# Side-chain variants of a minibinder against an Lrp/AsnC regulator

The target is an Lrp/AsnC family transcriptional regulator from Bacillota.

Target sequence: MICLQSGGAIEGKIVELIGEYGALQMEQLQRYFSIEDTQMEKIIRKLVKKGRLVSDKENGYIKAFEQKTYDEGLAQCFWVVLDLKEAIEFHAVGRYPLLIAVYADGEAYEIYSCKKGDEMFLCHVIERLQEKVQGKVLIVLEDTEQIGKLQGINCIFCTVSREGEVRYYESSAVSTEAEPPA

Starting binder sequence: MTEEEIDERAKELLERLKRGKREGKSKEYLFRLRLEMLNLFIEYADQSEKLEEYYEEFMKVYYS

Structure prediction before any mutation:
């Protein structure tokens, strides 16, 4: 029934998570906390009634406060967190274009979102960050066609469906150090 | 932030990392310091050459 020892404890954790991410979908909350949809709806209604959260029923989001706008890129990256949930020890919101930092199985990951048209900007940012020692990079794409435009980045590309299904693609690192044929 | 404030913040983060590793601070503590350094670099790297030096040393220490 309840995954935690106390109902108040789970309510606090829900508020903290939404406070960190600004706004999340009901299904994302259900998956993160492993709480059945009817029970999560009941908890959220209670928190909204108490003024701890705001429901945007028209768009399907639960927000930290009324003026908060939904960040589509951040939400897309959070599906990746959910897909990796069993391995994750820590996660936190970064600073654009790094949307989420994750610590999983002894390794740090950086999750970026790459909108169409931002490919060169993102390459520049990541190259400056990835000098010699860097965490693993995941880049959430709008379209797999973008992969060709993100040349030279050693990363894992992701796409996220409308339903939150994550697919992964390895990078085709461009070799710039090819030796001439002997 | 001014260039001096940026540099002081970066230096503070590096000092906290070194101290945290020596004192055996938790993985979460070190992870959050790393994120603070990444955020600082992402926002201000174009405003301070010293920041790049601090960033590079920070990551060298973090992964050592």
């Amino acid at each position: 029934m309840i995954c935690l020892q106390s109902g108040g404890a789970i309510e606090g954790k829900i508020v903290e998570l939404i406070g960190e991410y600004g706004a999340l979908q009901m299904e994302q909350l259900q998956r993160y906390f492993s709480i059945e949809d009817t029970q999560m709806e009941k908890i959220i209604r209670k928190l909204v009634k108490k003024g701890r959260l705001v429901s945007d029923k028209e768009n399907g989001y639960i927000k930290a406060f009324e003026q908060k706008t939904y960040d589509e890129g951040l939400a897309q990256c959070f599906w990746v967190v959910l897909d990796l949930k069993e391995a994750i020890e820590f996660h936190a919101v970064g600073r654009y274009p790094l949307l989420i930092a994750v610590y999983a199985d002894g390794e740090a990951y950086e999750i970026y979102s790459c909108k169409k048209g931002d490919e060169m900007f993102l390459c520049h940012v990541i190259e400056r960050l990835q000098e010699k020692v860097q965490g693993k990079v995941l880049i959430v794409l709008e379209d797999t066609e973008q992969i060709g435009k993100l040349q030279g980045i050693n990363c894992i590309f992701c796409t996220v469906s409308r339903e939150g299904e994550v697919r992964y693609y390895e990078s085709s690192a461009v070799s710039t150090e090819a030796e001439p044929p002997a | 932030m001014t260039e001096e404030e940026i540099d002081e913040r970066a230096k503070e983060l590096l000092e906290r990392l070194k101290r945290g590793k020596r004192e055996g601070k938790s993985k979460e503590y070190l992870f959050r310091l790393r994120l603070e350094m990444l955020n600082l670099f992402i926002e201000y790297a174009d405003q301070s050459e010293k920041l790049e030096e601090y960033y590079e040393e920070f990551m060298k220490v973090y992964y050592s």

All structures and outcomes here are computed predictions, with no experimental support.

## 1. Binder positions 31 and 63

The first candidate has lysine in place of Phe31, which lies against target Phe90, His91, Ala101, Val102 and Tyr103, and isoleucine in place of Tyr63, which touches target Val133. The binder is predicted to end up binding far worse than the starting design. No reliable pose emerges. Burying a charge in a largely nonpolar patch is the likely cause, though neither change is tested alone.

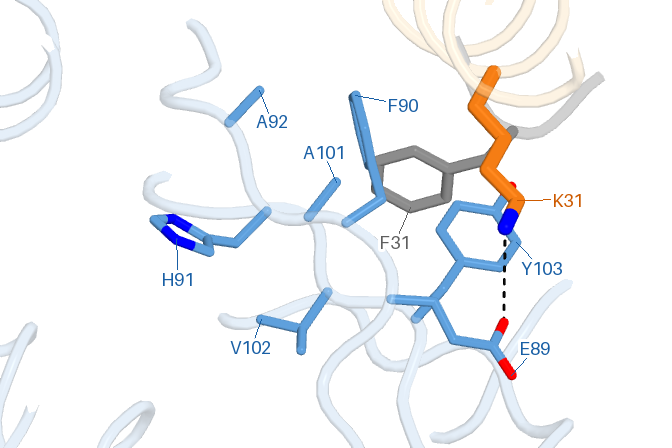
Lysine (orange) in place of Phe31 (gray), with target residues including Phe90, Ala101 and Tyr103 in blue. In every panel, a dashed line is a polar contact in that particular model; the text follows the consensus of the predictions, so the two can differ.

## 2. Binder positions 35 and 63

Phenylalanine stands in place of Leu35, which contacts target Ala92, Gly94 and Ala101, and arginine in place of Tyr63, beside target Val133. The predicted effect on binding is unfavorable. Phe35 adds target Val93 and Leu98, while Arg63 finds no lasting partner. The ring may be too bulky here, but the arginine could also be responsible.

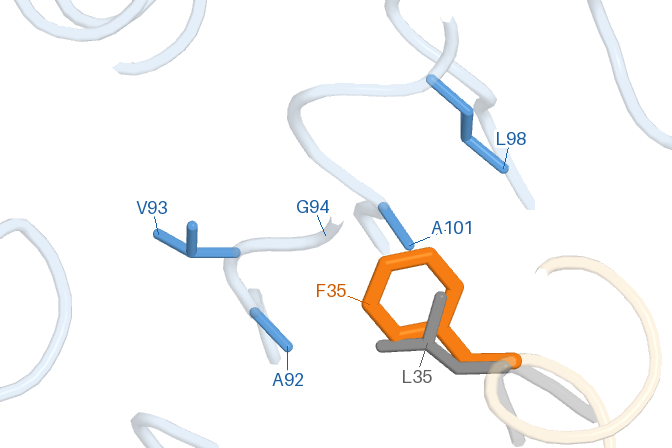
Phenylalanine in place of Leu35, with target Ala92, Gly94 and Ala101.

## 3. Binder position 42

This candidate has valine in place of Ile42, which rests on target Leu98 and Leu129. The change seems not to matter for predicted binding, and the starting design is kept. Valine touches target Val125 instead, so one nonpolar contact may compensate for the others.

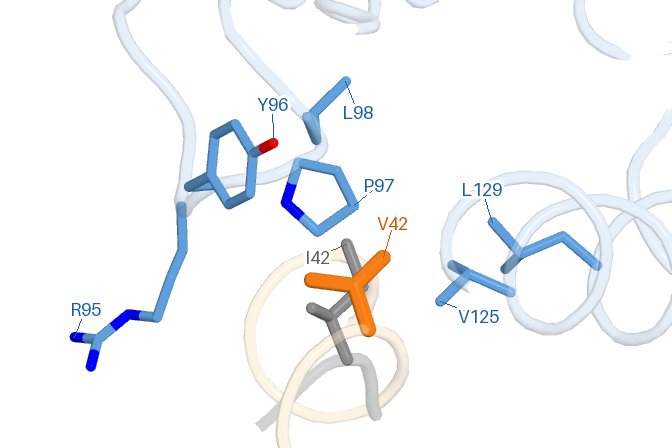
Valine in place of Ile42, with target Leu98, Val125 and Leu129.

## 4. Binder positions 38 and 63

Isoleucine comes in place of Leu38, which meets target Leu98 and Glu110, and aspartate in place of Tyr63, which meets target Val133. The modelled interface is plausibly more stable, and this becomes the best design so far. Ile38 contacts target Leu98 and Leu129, Asp63 has no steady partner, and binder Arg32 gains a hydrogen bond to the target's His91 backbone. More hydrophobic surroundings at position 38 may explain the gain, although the changes cannot be separated.

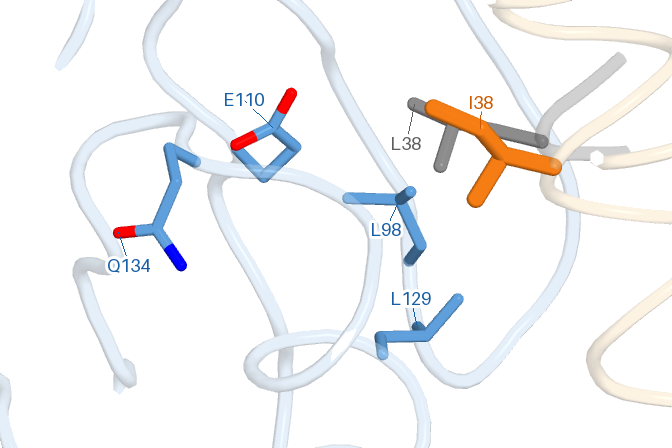
Isoleucine in place of Leu38, with target Leu98, Glu110 and Leu129.

## 5. Binder positions 28 and 45

Arginine is put in place of Glu28, which leans on target Phe90, and glycine in place of Ala45, which grazes target Arg128. The binder is expected to bind worse than the best design so far. Arg28 hydrogen-bonds to the target's Met1 backbone, and the Gly45 backbone to target Arg128, but binder Arg32 loses target Glu20 and His91. Repulsion between the binder's arginines, or a helix loosened by glycine, could account for this.

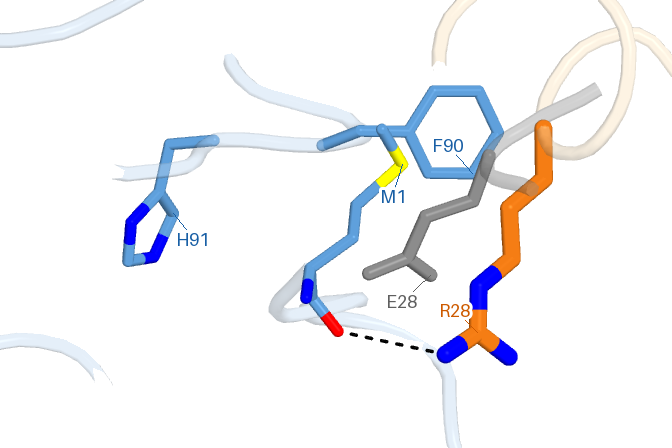
Arginine in place of Glu28, with target Met1, Phe90 and His91.

## 6. Binder position 43

The only change is serine in place of Glu43, which forms a salt bridge with target Arg95. Its computed effect on binding is unfavorable. Short and uncharged, serine scarcely reaches that arginine, so the missing charge pair probably explains the loss.

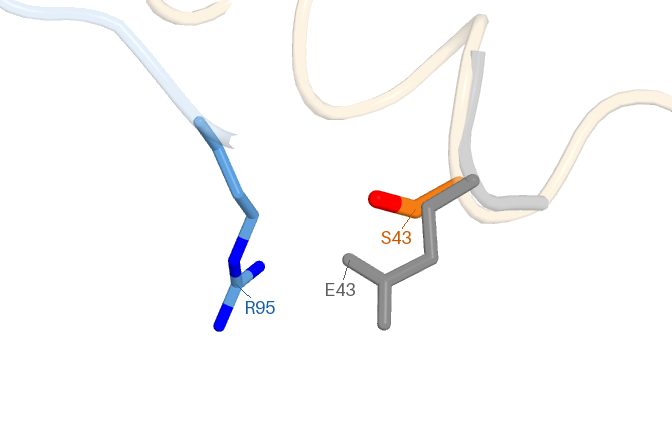
Serine in place of Glu43, with target Arg95.

## 7. Binder positions 34 and 55

Phenylalanine stands in place of Arg34, the salt-bridge partner of target Glu110, and glutamate in place of Tyr55, which covers target Leu129, Lys132 and Val133. The pair seems to hurt predicted binding severely. Phe34 touches target Ala108 and Glu110 without pairing the charge, and Glu55 keeps only target Lys132. The lost salt bridge and a new charge near nonpolar residues may both contribute.

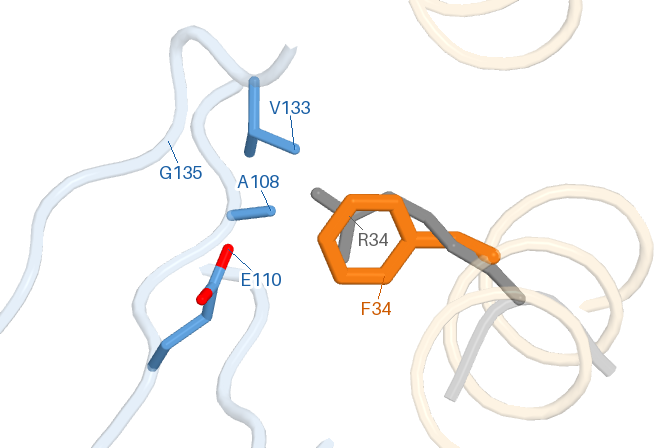
Phenylalanine in place of Arg34, with target Ala108 and Glu110.

## 8. Binder positions 46 and 52

This candidate has glycine in place of Asp46 and glutamine in place of Glu52. Both acids pair with target Arg128, and Glu52 also with target Lys132. The predicted interface is plausibly less stable. Neither replacement holds a steady contact, suggesting that this basic stretch of target helix prefers acidic partners.

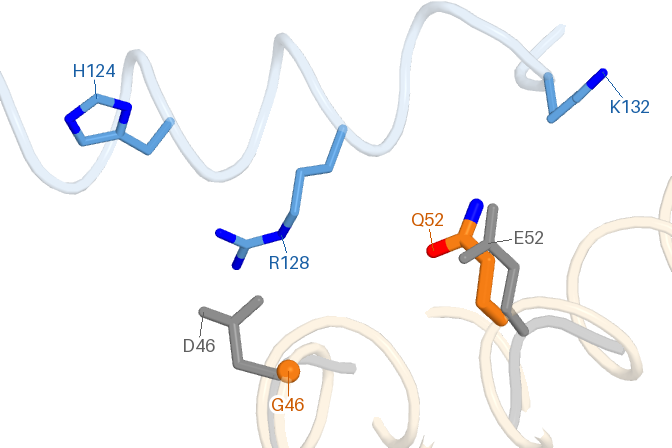
Glutamine in place of Glu52 and glycine in place of Asp46, with target His124, Arg128 and Lys132.

## 9. Binder positions 41 and 59

Asparagine comes in place of Phe41, which lies across target Arg128 and Leu129, and glutamine in place of Met59, which has no stable target contact. Predicted binding ends up far worse. Asn41 only brushes those two residues, while Gln59 gains a hydrogen bond to the target's Lys132 backbone. Losing the ring's packing is the likelier cause.

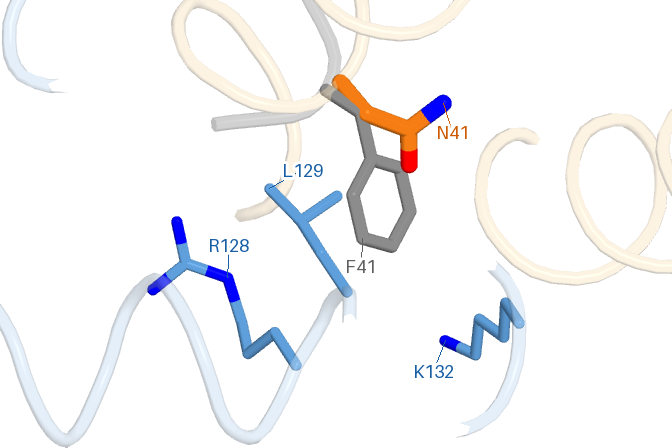
Asparagine in place of Phe41, with target Arg128 and Leu129.

## 10. Binder position 28

Here valine is in place of Glu28, the neighbor of target Phe90. The modelled effect is unfavorable for binding. Valine keeps that contact, but binder Arg32 loses its salt bridge to target Glu20 and its hydrogen bond to target His91. Glu28 may help to orient Arg32, one helical turn away.

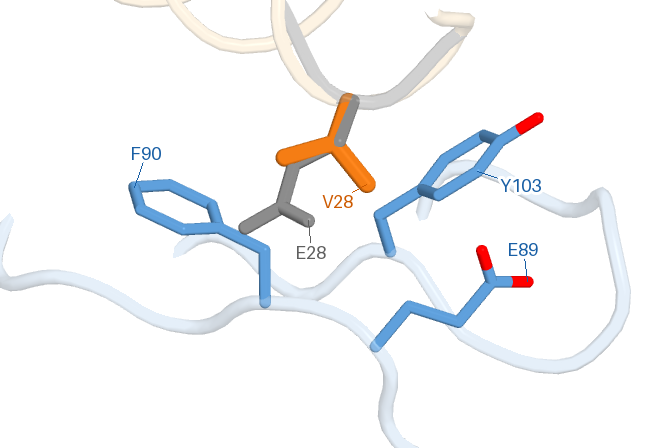
Valine in place of Glu28, with the old binder laid onto the new pose beside target Glu89, Phe90 and Tyr103.

## 11. Binder position 28

Tyrosine is put in place of Glu28, again at target Phe90. The change seems to hurt predicted binding. Tyrosine also rests on that ring, yet binder Arg32 once more lets go of the target's His91 backbone. Packing alone apparently cannot replace the glutamate.

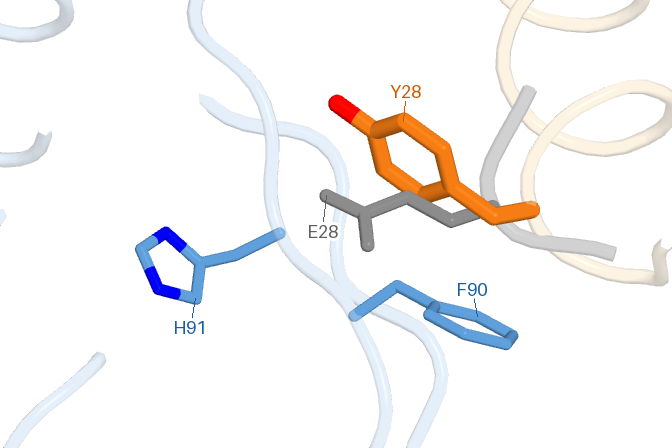
Tyrosine in place of Glu28, with target Phe90 and His91.

## 12. Binder position 41

This candidate has valine in place of Phe41, which contacts target Arg128 and Leu129. The computed interface is plausibly less stable. Valine reaches both, but binder Leu35 and Ile38 lose target Leu98. A large ring here may help seat the surrounding helix.

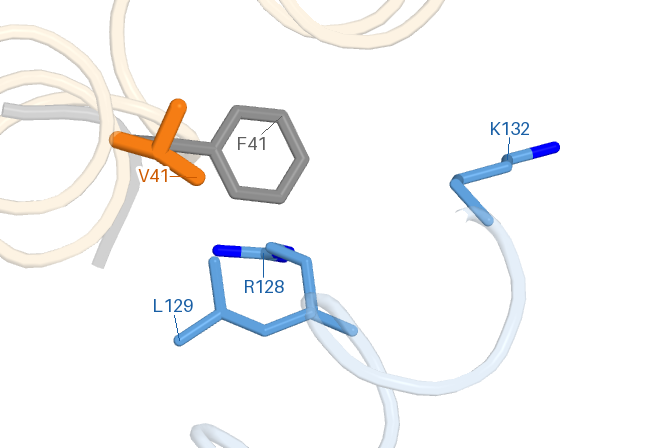
Valine in place of Phe41, with target Arg128 and Leu129.

## 13. Binder positions 28 and 40

Alanine stands in place of Glu28, against target Phe90, and lysine in place of Leu40, which skims target Arg95. The binder is predicted to end up binding worse. Ala28 keeps its contact, Lys40 holds none, and binder Arg32 loses target Glu20, His91 and Ala92. This fits a supporting role for Glu28, though lysine may also repel target Arg95.

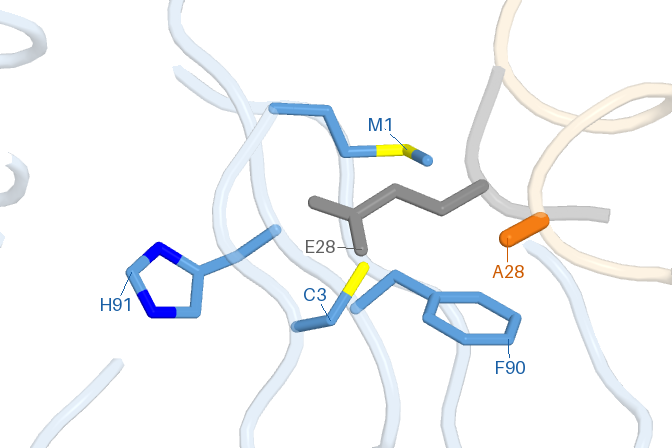
Alanine in place of Glu28, with target Met1, Phe90 and His91.

## 14. Binder positions 40 and 59

Phenylalanine comes in place of Leu40, at the edge of target Arg95, and isoleucine in place of Met59, which lacks a steady partner. The predicted effect on binding is favorable, and both changes join the best design so far. Phe40 only grazes target Arg95, as Ile59 does target Lys132, so the contacts do not explain the gain.

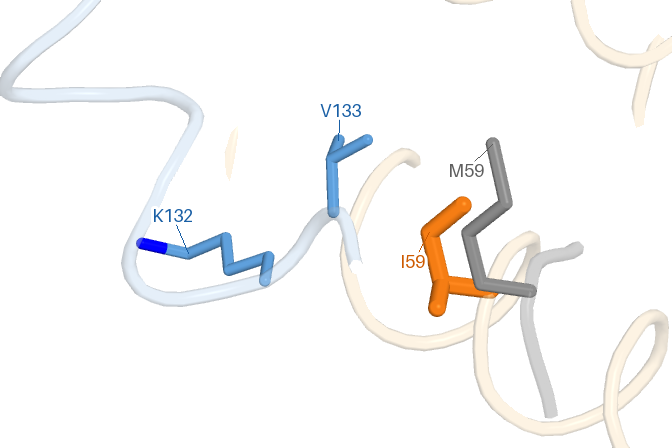
Isoleucine in place of Met59, with target Lys132 and Val133.

## 15. Binder position 41

Tyrosine is in place of Phe41, which sits on target Arg128 and Leu129. The change seems not to matter for modelled binding and is not carried forward. Both contacts persist, although binder Glu52 loses its salt bridge to target Arg128. The shared aromatic ring appears to be what counts.

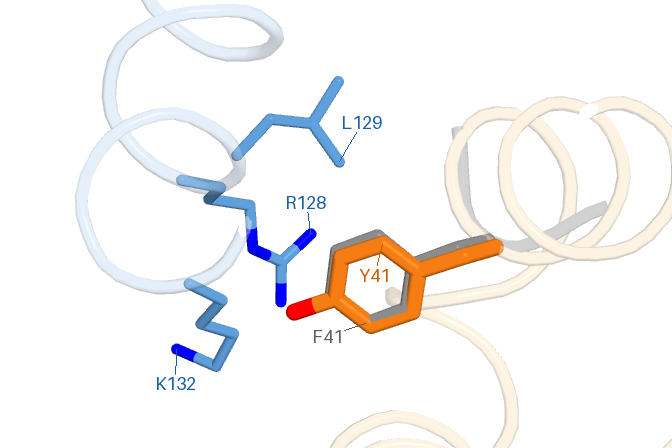
Tyrosine in place of Phe41, with target Arg128 and Leu129.

## 16. Binder position 55

This candidate has methionine in place of Tyr55, which now touches target Leu129 and Lys132. The predicted interface is plausibly more stable, making this the best design so far. Met55 keeps only target Lys132, but binder Arg34 gains a hydrogen bond to the target's Gln134 backbone, and binder Ile42 reaches target Phe121. A slimmer, flexible, uncharged side chain may let the neighboring helix settle more closely.

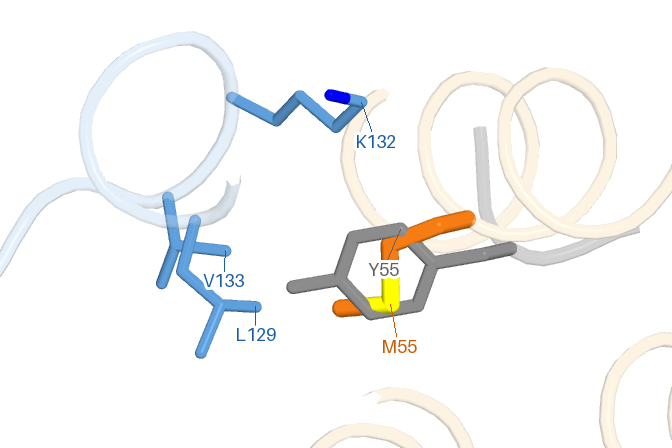
Methionine in place of Tyr55, with target Leu129, Lys132 and Val133.

## 17. Binder positions 31 and 46

Tryptophan stands in place of both Phe31 and Asp46. The former contacts target Phe90, Ala101, Val102, Tyr103 and Ala108, while the latter bonds with target His124 and Arg128. Binding is expected to end up worse. Trp31 trades target Ala108 for His91 and Ala92, both of which binder Arg32 loses, and Trp46 merely rests on target His124. Crowding of Arg32 and the lost salt bridge at position 46 are both plausible causes.

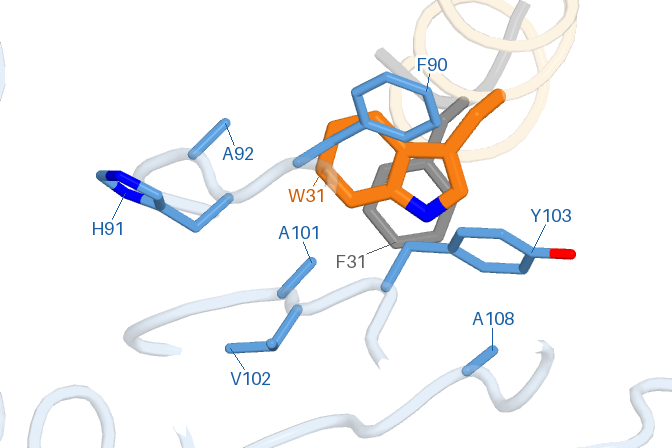
Tryptophan in place of Phe31, with target Phe90, His91, Ala92 and Tyr103.

## The final design and what the predictions favor

Candidate 16 is the best overall: MTEEEIDERAKELLERLKRGKREGKSKEYLFRLRLEMINFFIEYADQSEKLEEYMEEFIKVYDS

It carries Ile38, Phe40, Met55, Ile59 and Asp63. Its interface is modelled with confidence, and it is predicted to bind far better than the starting design.

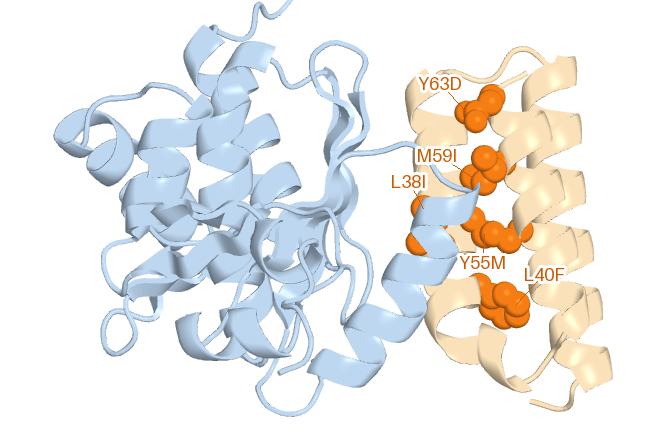
The final complex, with the target pale blue, the binder pale orange and side chains that differ from the start as orange spheres.

The predictions favor a nonpolar face on the binder's second helix. Phe31 and Leu35 lie on the target's strands, aliphatic residues at 38 and 42 meet the patch around target Leu98 and Leu129, and phenylalanine or tyrosine at 41 covers target Arg128 and Leu129.

Around this face they favor complementary charges: binder Arg32 and Arg34 for target Glu20 and Glu110, binder Glu43 for target Arg95, and binder Asp46 and Glu52 for target Arg128 and Lys132. Binder Glu28 outperforms every replacement tried, perhaps by supporting Arg32, and methionine suits position 55. Support for binder Ile38, Phe40, Ile59 and Asp63 comes only from paired changes.

The predictions argue against removing the acids at binder positions 28 and 43 or shrinking the ring at 41. Less certainly, because these changes come in pairs, they disfavor lysine at 31, bulkier residues at 31 or 35, glutamate at 55, and loss of charge at 34, 46 or 52.